How does a protein grip a surface that is crowded with carboxylates and trails off into a loop? Acidic side chains are costly to strip of water, and a loop offers little fixed shape to fit against. This is the problem posed by a carrier domain-containing protein from Actinomycetes, where the site centres on the last helix and the tail beyond it. The binder is a nanobody of 123 residues.

Target: MSDRKTQADIEDDLRKVIAEIFPHQQVELTSATPLFNGGLSLNSTQMIELTLAFETFYDIELEPELLTTENFATLGSLSELLEELLDDEVSPV

Starting binder: QVQLQESGGGLVQAGGSLRLSCTTSGLTSSIRASSWFRQAPGEEREFVGAIRRLTGTTDYADSVKGRFTISRDNAKNTFYLQMNSLKTEDTAVYYCAAREERPTLNPEEYDYWGQGTQVTVSS

The two are predicted to dock like this:
């Protein structure tokens, strides 16, 4: 049994994190859901809150260079970034 | 729909340096890992290193750590292998490869390959 989190697992984690820190939001959270400029429509303060929340959830620190509009565009794109960050091994033969 | 082409191979003396380039074209948005492999005569193709698309994180085979560096220039759709402190055992055909998942040591798992470029390190 593998403990490696997939993108789908991370999307589920982020749904829980978002529900906890933004308990009144009612936007459906799919892979395509925008985090700002539509969808959740988070402002800069809320993006910081979300970032701190998932850094705490995963016990990681996100490098500032990775805080890009492309990486934070949707739930899916953020989950892809986190999948790469949490998986630090090259697959064996 | 992804095409890769290596360049920069050649003859170099031991202790020297060489930089290989891999230019990518086509529908590259699905690529998650860009890797270098090498194959010496009579040997199997061996992993050299990789760079991950989203984080830019690099990984290297133990035999090249500290001597080889992978980097990229996204504006040029190109990634590079900088080879320093070259040894005669680095002599091989070098290939770039790409796949839609995290990097792997297993060359059979890569979907896209360049044609290879010869690197020869003389003593």
């Amino acid at each position: 049994m593998s403990d490696r989190k997939t993108q789908a697992d991370i999307e589920d984690d982020l749904r829980k994190v978002i529900a906890e820190i933004f308990p009144h939001q009612q936007v459906e959270l799919t892979s395509a859901t925008p985090l700002f400029n539509g969808g959740l429509s988070l402002n800069s303060t809320q993006m910081i809150e979300l970032t701190l929340a998932f850094e705490t959830f995963y016990d990681i620190e996100l490098e500032p260079e990775l805080l890009t509009t492309e990486n934070f565009a949707t739930l899916g794109s953020l989950s892809e970034l986190l999948e790469e960050l949490l998986d630090d091994e090259v697959s064996p033969v | 729909q992804v095409q890769l082409q290596e360049s920069g191979g050649g003859l170099v003396q031991a202790g020297g340096s060489l930089r290989l380039s891999c230019t990518t074209s086509g529908l590259t948005s699905s690529i998650r890992a860009s890797s270098w492999f090498r194959q010496a005569p009579g040997e199997e193709r061996e992993f050299v290193g990789a760079i991950r698309r989203l984080t830019g994180t690099t990984d290297y085979a133990d035999s090249v750590k500290g001597r080889f560096t992978i980097s990229r220039d996204n504006a040029k759709n190109t990634f590079y292998l900088q080879m320093n402190s070259l040894k005669t055992e680095d002599t091989a055909v070098y290939y770039c490869a790409a796949r839609e998942e995290r990097p792997t040591l297993n060359p059979e798992e890569y979907d896209y390959w360049g044609q290879g470029t010869q690197v020869t390190v003389s003593s």

Every structure and every verdict on binding here is computed, not measured. Residues are numbered sequentially along each chain, not by an antibody scheme. Each trial makes one substitution in the working design, meaning the best binder so far.

## Trial 1: asparagine at 52

The binder's R52, in CDR2, lies against target E84 and hydrogen-bonds to the backbone of D87 and E89. How does a variant with R to N at position 52 bind compared with the working design?

It is predicted to bind far more weakly, and R52 stays. No reliable pose emerges, but the short, neutral asparagine probably cannot span helix and tail as arginine does.

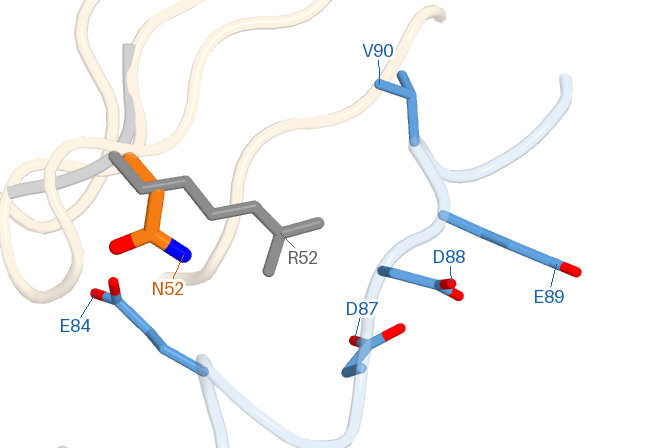
R to N at position 52, laid onto the earlier design's pose, with the old side chain gray, the new one orange and target E84, D87 and E89 blue. The close-ups each come from a single predicted structure, whose polar contacts are dashed; the discussion ignores those that don't recur across predictions.

## Trial 2: tyrosine at 52

Assume R to Y at position 52 replaces that same link to target E84, D87 and E89. Is binding predicted to drop?

Yes, it is predicted to drop. The variant cannot be placed with confidence. Tyrosine has more reach than asparagine, but the missing positive charge may matter on so acidic a surface.

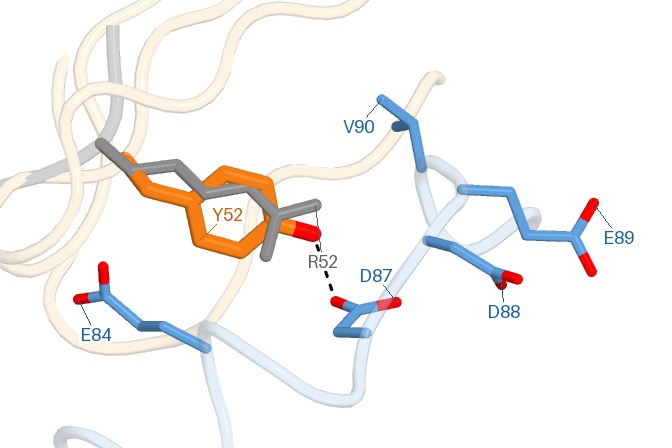
R to Y at position 52, near target E84, D87 and E89.

## Trial 3: tryptophan at 59

The binder's D59, in CDR2, rests against target V90. What does D to W at position 59 mean for target engagement?

Engagement is predicted to weaken, so D59 remains. There is no dependable pose to explain why, though the large indole may not fit beside the tail.

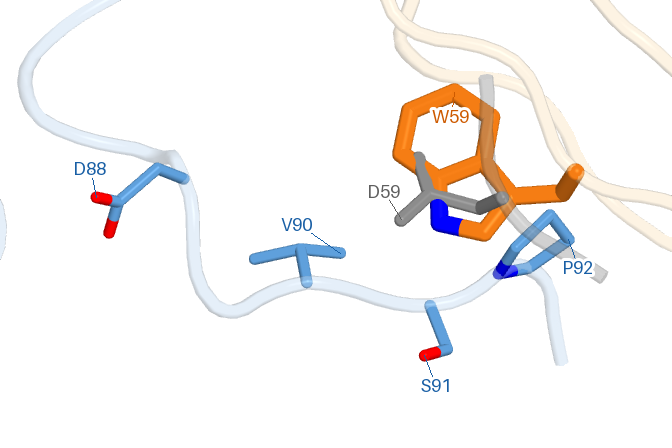
D to W at position 59, near target D88, V90 and P92.

## Trial 4: phenylalanine at 32

In CDR1, the binder's R32 forms a salt bridge with target E83. Might R to F at position 32 be expected to give poorer binding?

Yes, poorer binding is expected. The resulting geometry is uncertain, but a phenyl ring cannot pair with a carboxylate, which is the likely cost.

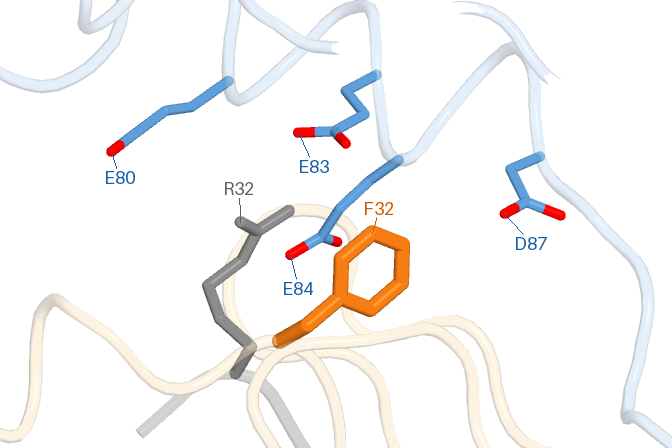
R to F at position 32, near target E80 and E83.

## Trial 5: arginine at 54

The binder's L54, in CDR2, sits on target E80, L81 and E84, and its backbone hydrogen-bonds to E84. How does L to R at position 54 alter recognition of the target?

Predicted recognition improves, and R54 joins the working design. It keeps leucine's contacts, adds a salt bridge with target E80, touches S77 and hydrogen-bonds to the backbone of E70. Binder R32 and R53 also gain salt bridges with E80. Arginine probably suits this spot because its hydrocarbon stem stands in for leucine while its charged tip finds polar partners.

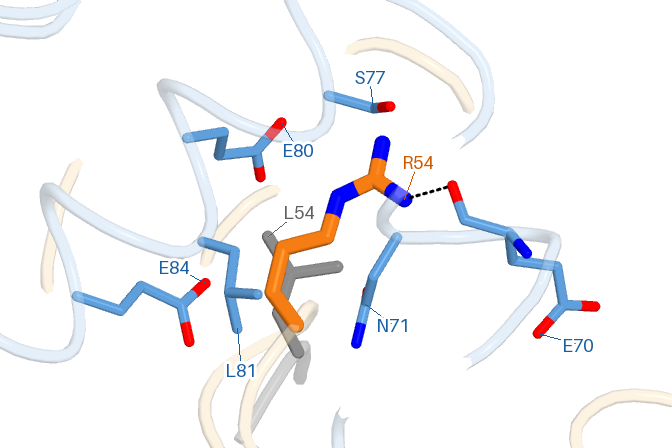
L to R at position 54, near target E70, S77, E80, L81 and E84.

## Trial 6: methionine at 103

In CDR3, the binder's P103 touches target V90 and shares a backbone hydrogen bond with S91. With P to M at position 103, how does binding compare with the working design's?

Modelled binding is weaker, and proline stays. Methionine makes no lasting contact and the binder shifts. Its R102 gains a salt bridge with target E83, but its R52 loses the bonds to the tail's backbone. Proline's rigid ring may be what keeps CDR3 aligned with the tail.

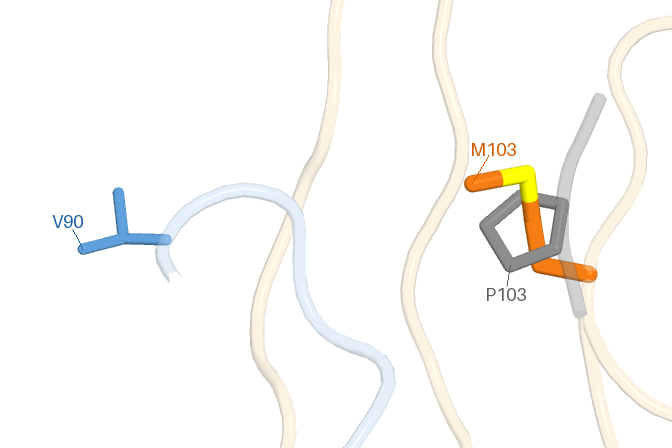
P to M at position 103, near target V90.

## Trial 7: glutamine at 52

Binder R52 now touches target E84 and D88 and still bonds to the backbone of D87 and E89. Given R to Q at position 52, is binding predicted to fall?

Yes, a fall is predicted. Glutamine retains only the contact with E84, and binder R53 loses its salt bridge with target E80. A neutral amide of this length seems unable to hold the tail.

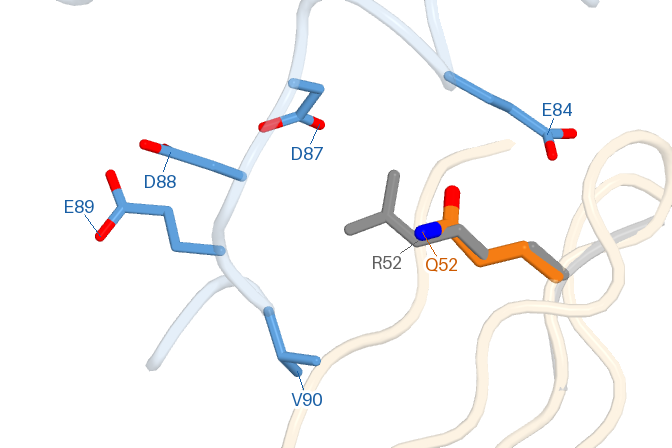
R to Q at position 52, near target E84, D87, D88 and E89.

## Trial 8: tyrosine at 54

Binder R54 lies along the target helix, pairing with E80 and reaching the backbone of E70. What follows for engagement from R to Y at position 54?

Weaker engagement is predicted. Tyrosine still covers target E80, L81 and E84, but offers E80 a hydrogen bond in place of a salt bridge and misses E70 and S77. Binder R53 also loses its pairing with E80. Covering the helix apparently does not make up for charge and reach.

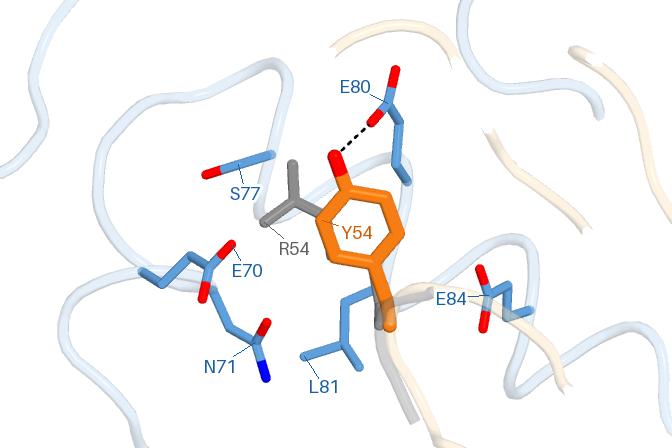
R to Y at position 54, near target E70, E80, L81 and E84.

## Trial 9: serine at 55

The binder's T55, in CDR2, touches target L66, E84 and L85, and hydrogen-bonds to E84 through both backbone and side chain. Might a variant with T to S at position 55 bind more poorly?

No, it is expected to bind better, and S55 is carried forward. Serine gives up L66 but keeps the other contacts. Binder R52 gains a salt bridge with target D87, and binder R102 a hydrogen bond to the backbone of E89. Losing the methyl group may let the loops settle against the tail while the hydroxyl still serves E84.

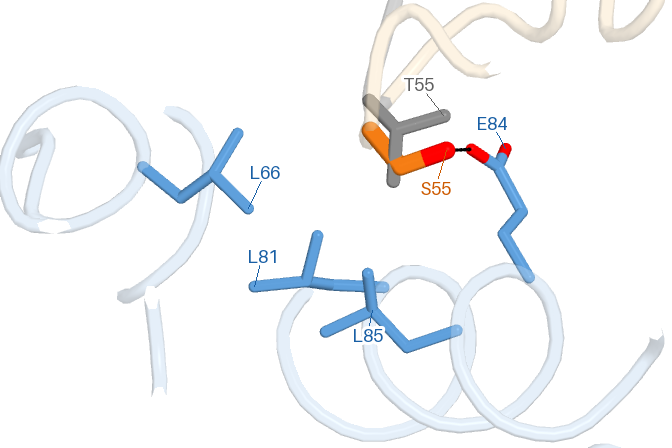
T to S at position 55, near target L66, E84 and L85.

## Trial 10: tyrosine at 32

Binder R32 now forms salt bridges with target E80 and E83 and a hydrogen bond with Q7. How does R to Y at position 32 change recognition?

Computed recognition worsens sharply, and no trustworthy pose is found. As with phenylalanine, a neutral ring is probably a poor replacement for a cation between glutamates.

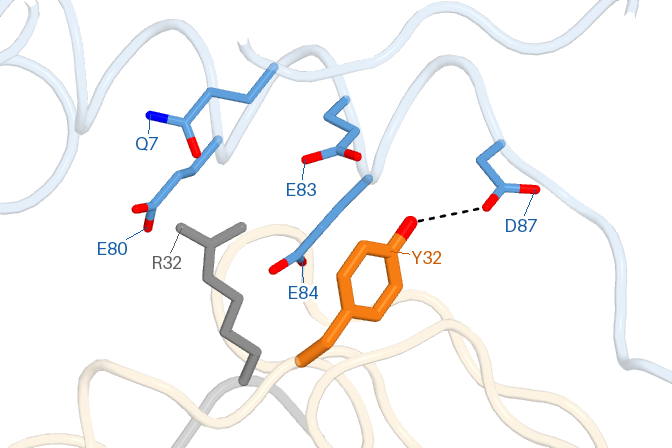
R to Y at position 32, near target Q7, E80 and E83.

## Trial 11: tyrosine at 109

The binder's E109, in CDR3, only grazes target V93. How does a variant with E to Y at position 109 compare with the working design?

It is predicted to bind about equally well, and E109 is kept. Tyrosine finds no stable partner, which suggests that this position lies at the margin of the interface.

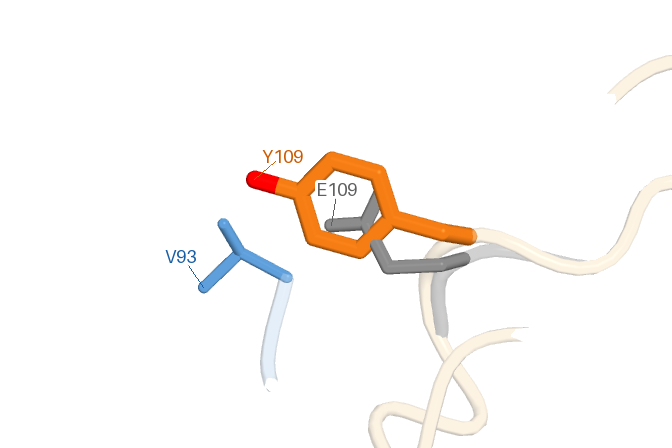
E to Y at position 109, near target V93.

## Trial 12: glycine at 104

In CDR3, binder T104 leans on target S91 and hydrogen-bonds to the backbone of S91 and V93. If T to G at position 104 is introduced, is binding predicted to drop?

Yes, it is predicted to drop. Glycine makes no persistent contact, binder P103 loses its backbone bond with S91, and the binder's framework residue F47 leaves target V90. The lost hydroxyl and the added flexibility could both loosen the hold on the tail.

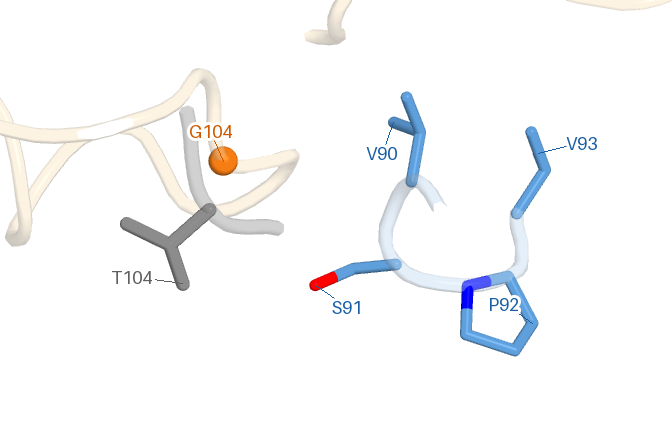
T to G at position 104, near target V90, S91 and V93.

## Trial 13: methionine at 59

Binder D59 still lies beside target V90. What is the consequence of D to M at position 59 for engagement?

The prediction is weaker engagement. Methionine touches V90 too, so that contact does not explain the result. The cost may be indirect, since binder R52 loses its bond to the backbone of target E89 and binder L105 parts from target P92.

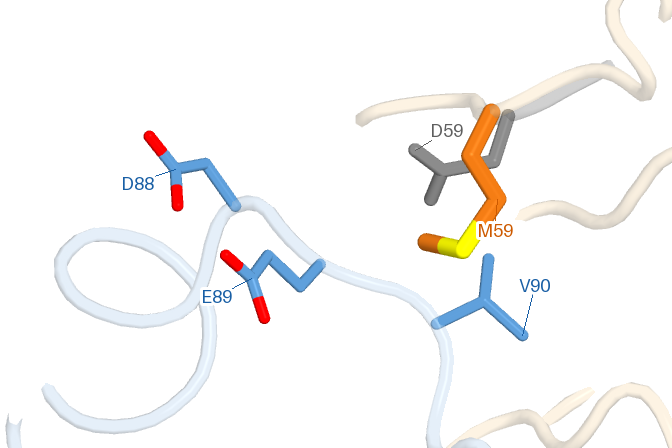
D to M at position 59, near target E89 and V90.

## Trial 14: tyrosine at 52, in a new setting

With R54 and S55 in the binder, its R52 touches target E84, pairs with D87 and bonds to the backbone of E89. Should R to Y at position 52 be expected to impair binding here?

Yes, poorer binding is expected. Tyrosine lies against E84 and D87 and hydrogen-bonds to D87, but the salt bridge and the link to E89 are gone. All the replacements at this position point to a need for arginine's charged tip.

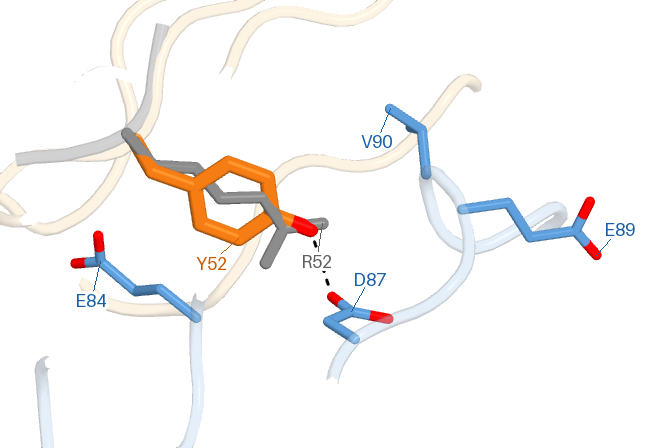
R to Y at position 52, near target E84, D87, E89 and V90.

## Trial 15: lysine at 102

In CDR3, binder R102 forms a salt bridge with target D87, bonds to the backbone of E89, and touches S91 and the like-charged R4. How does R to K at position 102 affect recognition?

Recognition is predicted to worsen. Lysine keeps D87 and S91 and stays near R4, but loses the bond to E89, while binder R52 loses its own pairing with D87. Charge alone seems insufficient, perhaps because arginine's broad guanidinium can serve several acceptors at once.

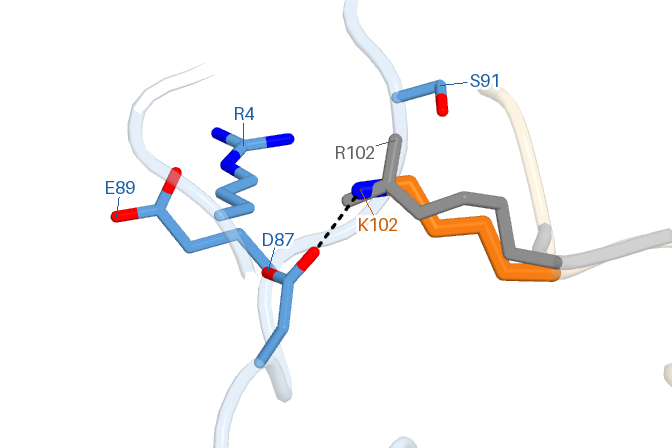
R to K at position 102, near target R4, D87, E89 and S91.

## Trial 16: asparagine at 54

Binder R54 now spans target E70, N71, S77, L81 and E84 while pairing with E80. How does a variant with R to N at position 54 bind relative to the working design?

It is computed to bind more weakly. Asparagine hydrogen-bonds to target N71 and still rests on the helix, but misses E70 and S77, and E80 loses its salt bridges with both this position and binder R32. Length and charge again appear to count.

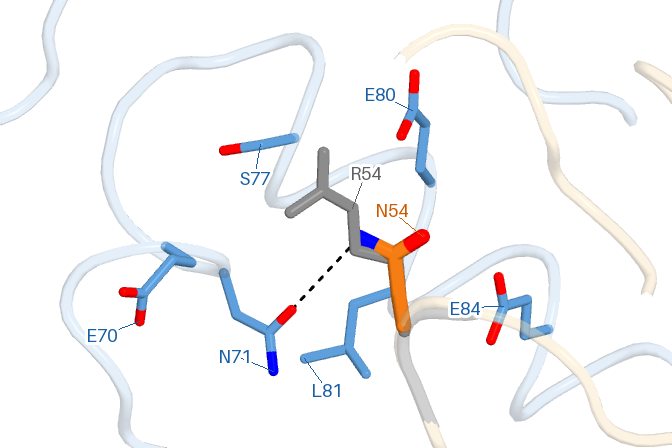
R to N at position 54, near target E70, N71, S77 and E80.

## Trial 17: glycine at 53

The binder's R53, in CDR2, forms a salt bridge with target E80. What does R to G at position 53 do to engagement?

It is predicted to weaken it. Glycine merely brushes target E84, and binder R32 loses its bond to target Q7. The salt bridge probably helps even though E80 has other partners, although a more flexible loop could also be responsible.

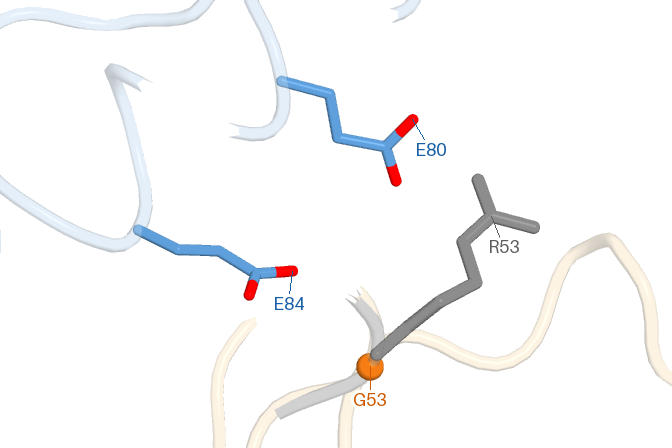
R to G at position 53, near target E80 and E84.

## Trial 18: asparagine at 102

Binder R102 ties together target D87, E89 and S91. Might R to N at position 102 lead to poorer binding?

Yes, much poorer binding is expected. Asparagine manages only a hydrogen bond to D87, and binder R52 loses its salt bridge there too. Lysine's smaller penalty suggests that a long cation preserves part of what a short amide gives up.

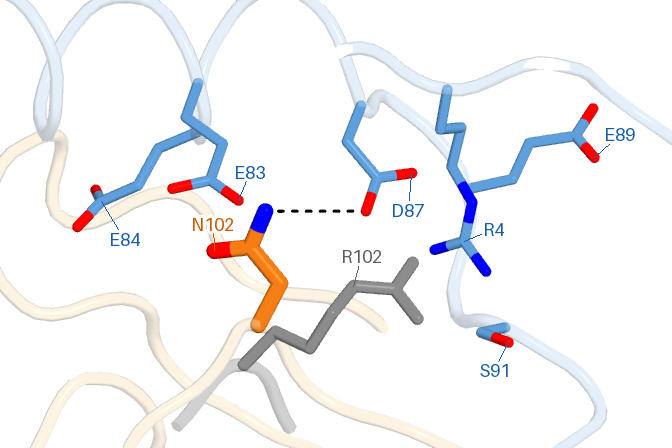
R to N at position 102, near target R4, D87, E89 and S91.

## Trial 19: proline at 54

Besides pairing with target E80 and lying along the helix, binder R54 hydrogen-bonds to E84 through its backbone. How does R to P at position 54 alter recognition?

Predicted recognition becomes far worse, with no credible pose. Proline removes the charge, as tyrosine and asparagine do, but also lacks a backbone NH and restricts the loop's shape, which may account for the larger loss.

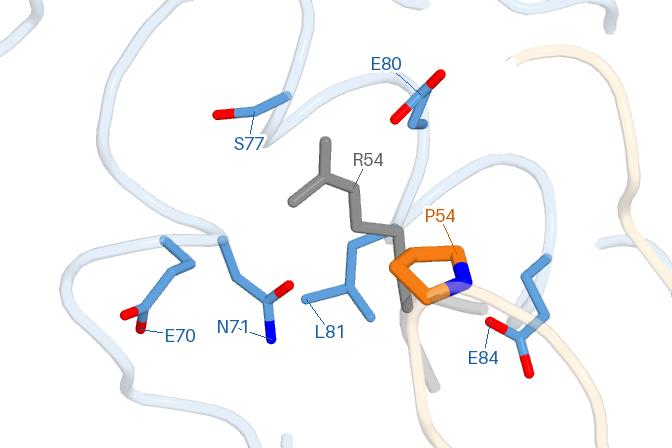
R to P at position 54, near target E70, E80, L81 and E84.

## What this target wants

The best design carries L to R at position 54 and T to S at position 55. It is predicted to bind far better than the starting binder, and its modelled interface is moderately confident.

Final binder: QVQLQESGGGLVQAGGSLRLSCTTSGLTSSIRASSWFRQAPGEEREFVGAIRRRSGTTDYADSVKGRFTISRDNAKNTFYLQMNSLKTEDTAVYYCAAREERPTLNPEEYDYWGQGTQVTVSS

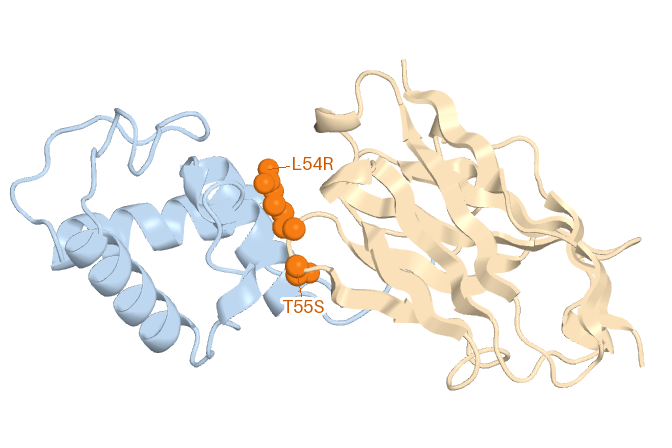
The whole final complex, with the target pale blue, the binder pale orange and the binder's R54 and S55 side chains as orange spheres.

The predictions favor arginines facing the target's acidic residues. Binder positions 32, 53 and 54 gather around target E80, with 32 also reaching E83, while 52 and 102 share target D87 and the backbone of E89. At 55 they favor a small hydroxyl side chain bonded to target E84. Along the tail, from target V90 to V93, they favor keeping the binder's rigid P103 and hydrogen-bonding T104. Binder F47, L105 and N106 also line this stretch, though their contribution is untested.

The substitutions to avoid, on these predictions, are neutral replacements for those arginines, above all tyrosine at 32, asparagine at 52 or 102, and proline at 54. Even lysine falls short at 102. Large hydrophobic residues are disfavored in place of binder D59 despite the neighbouring target valine, and an aromatic ring at 109 brings no predicted gain.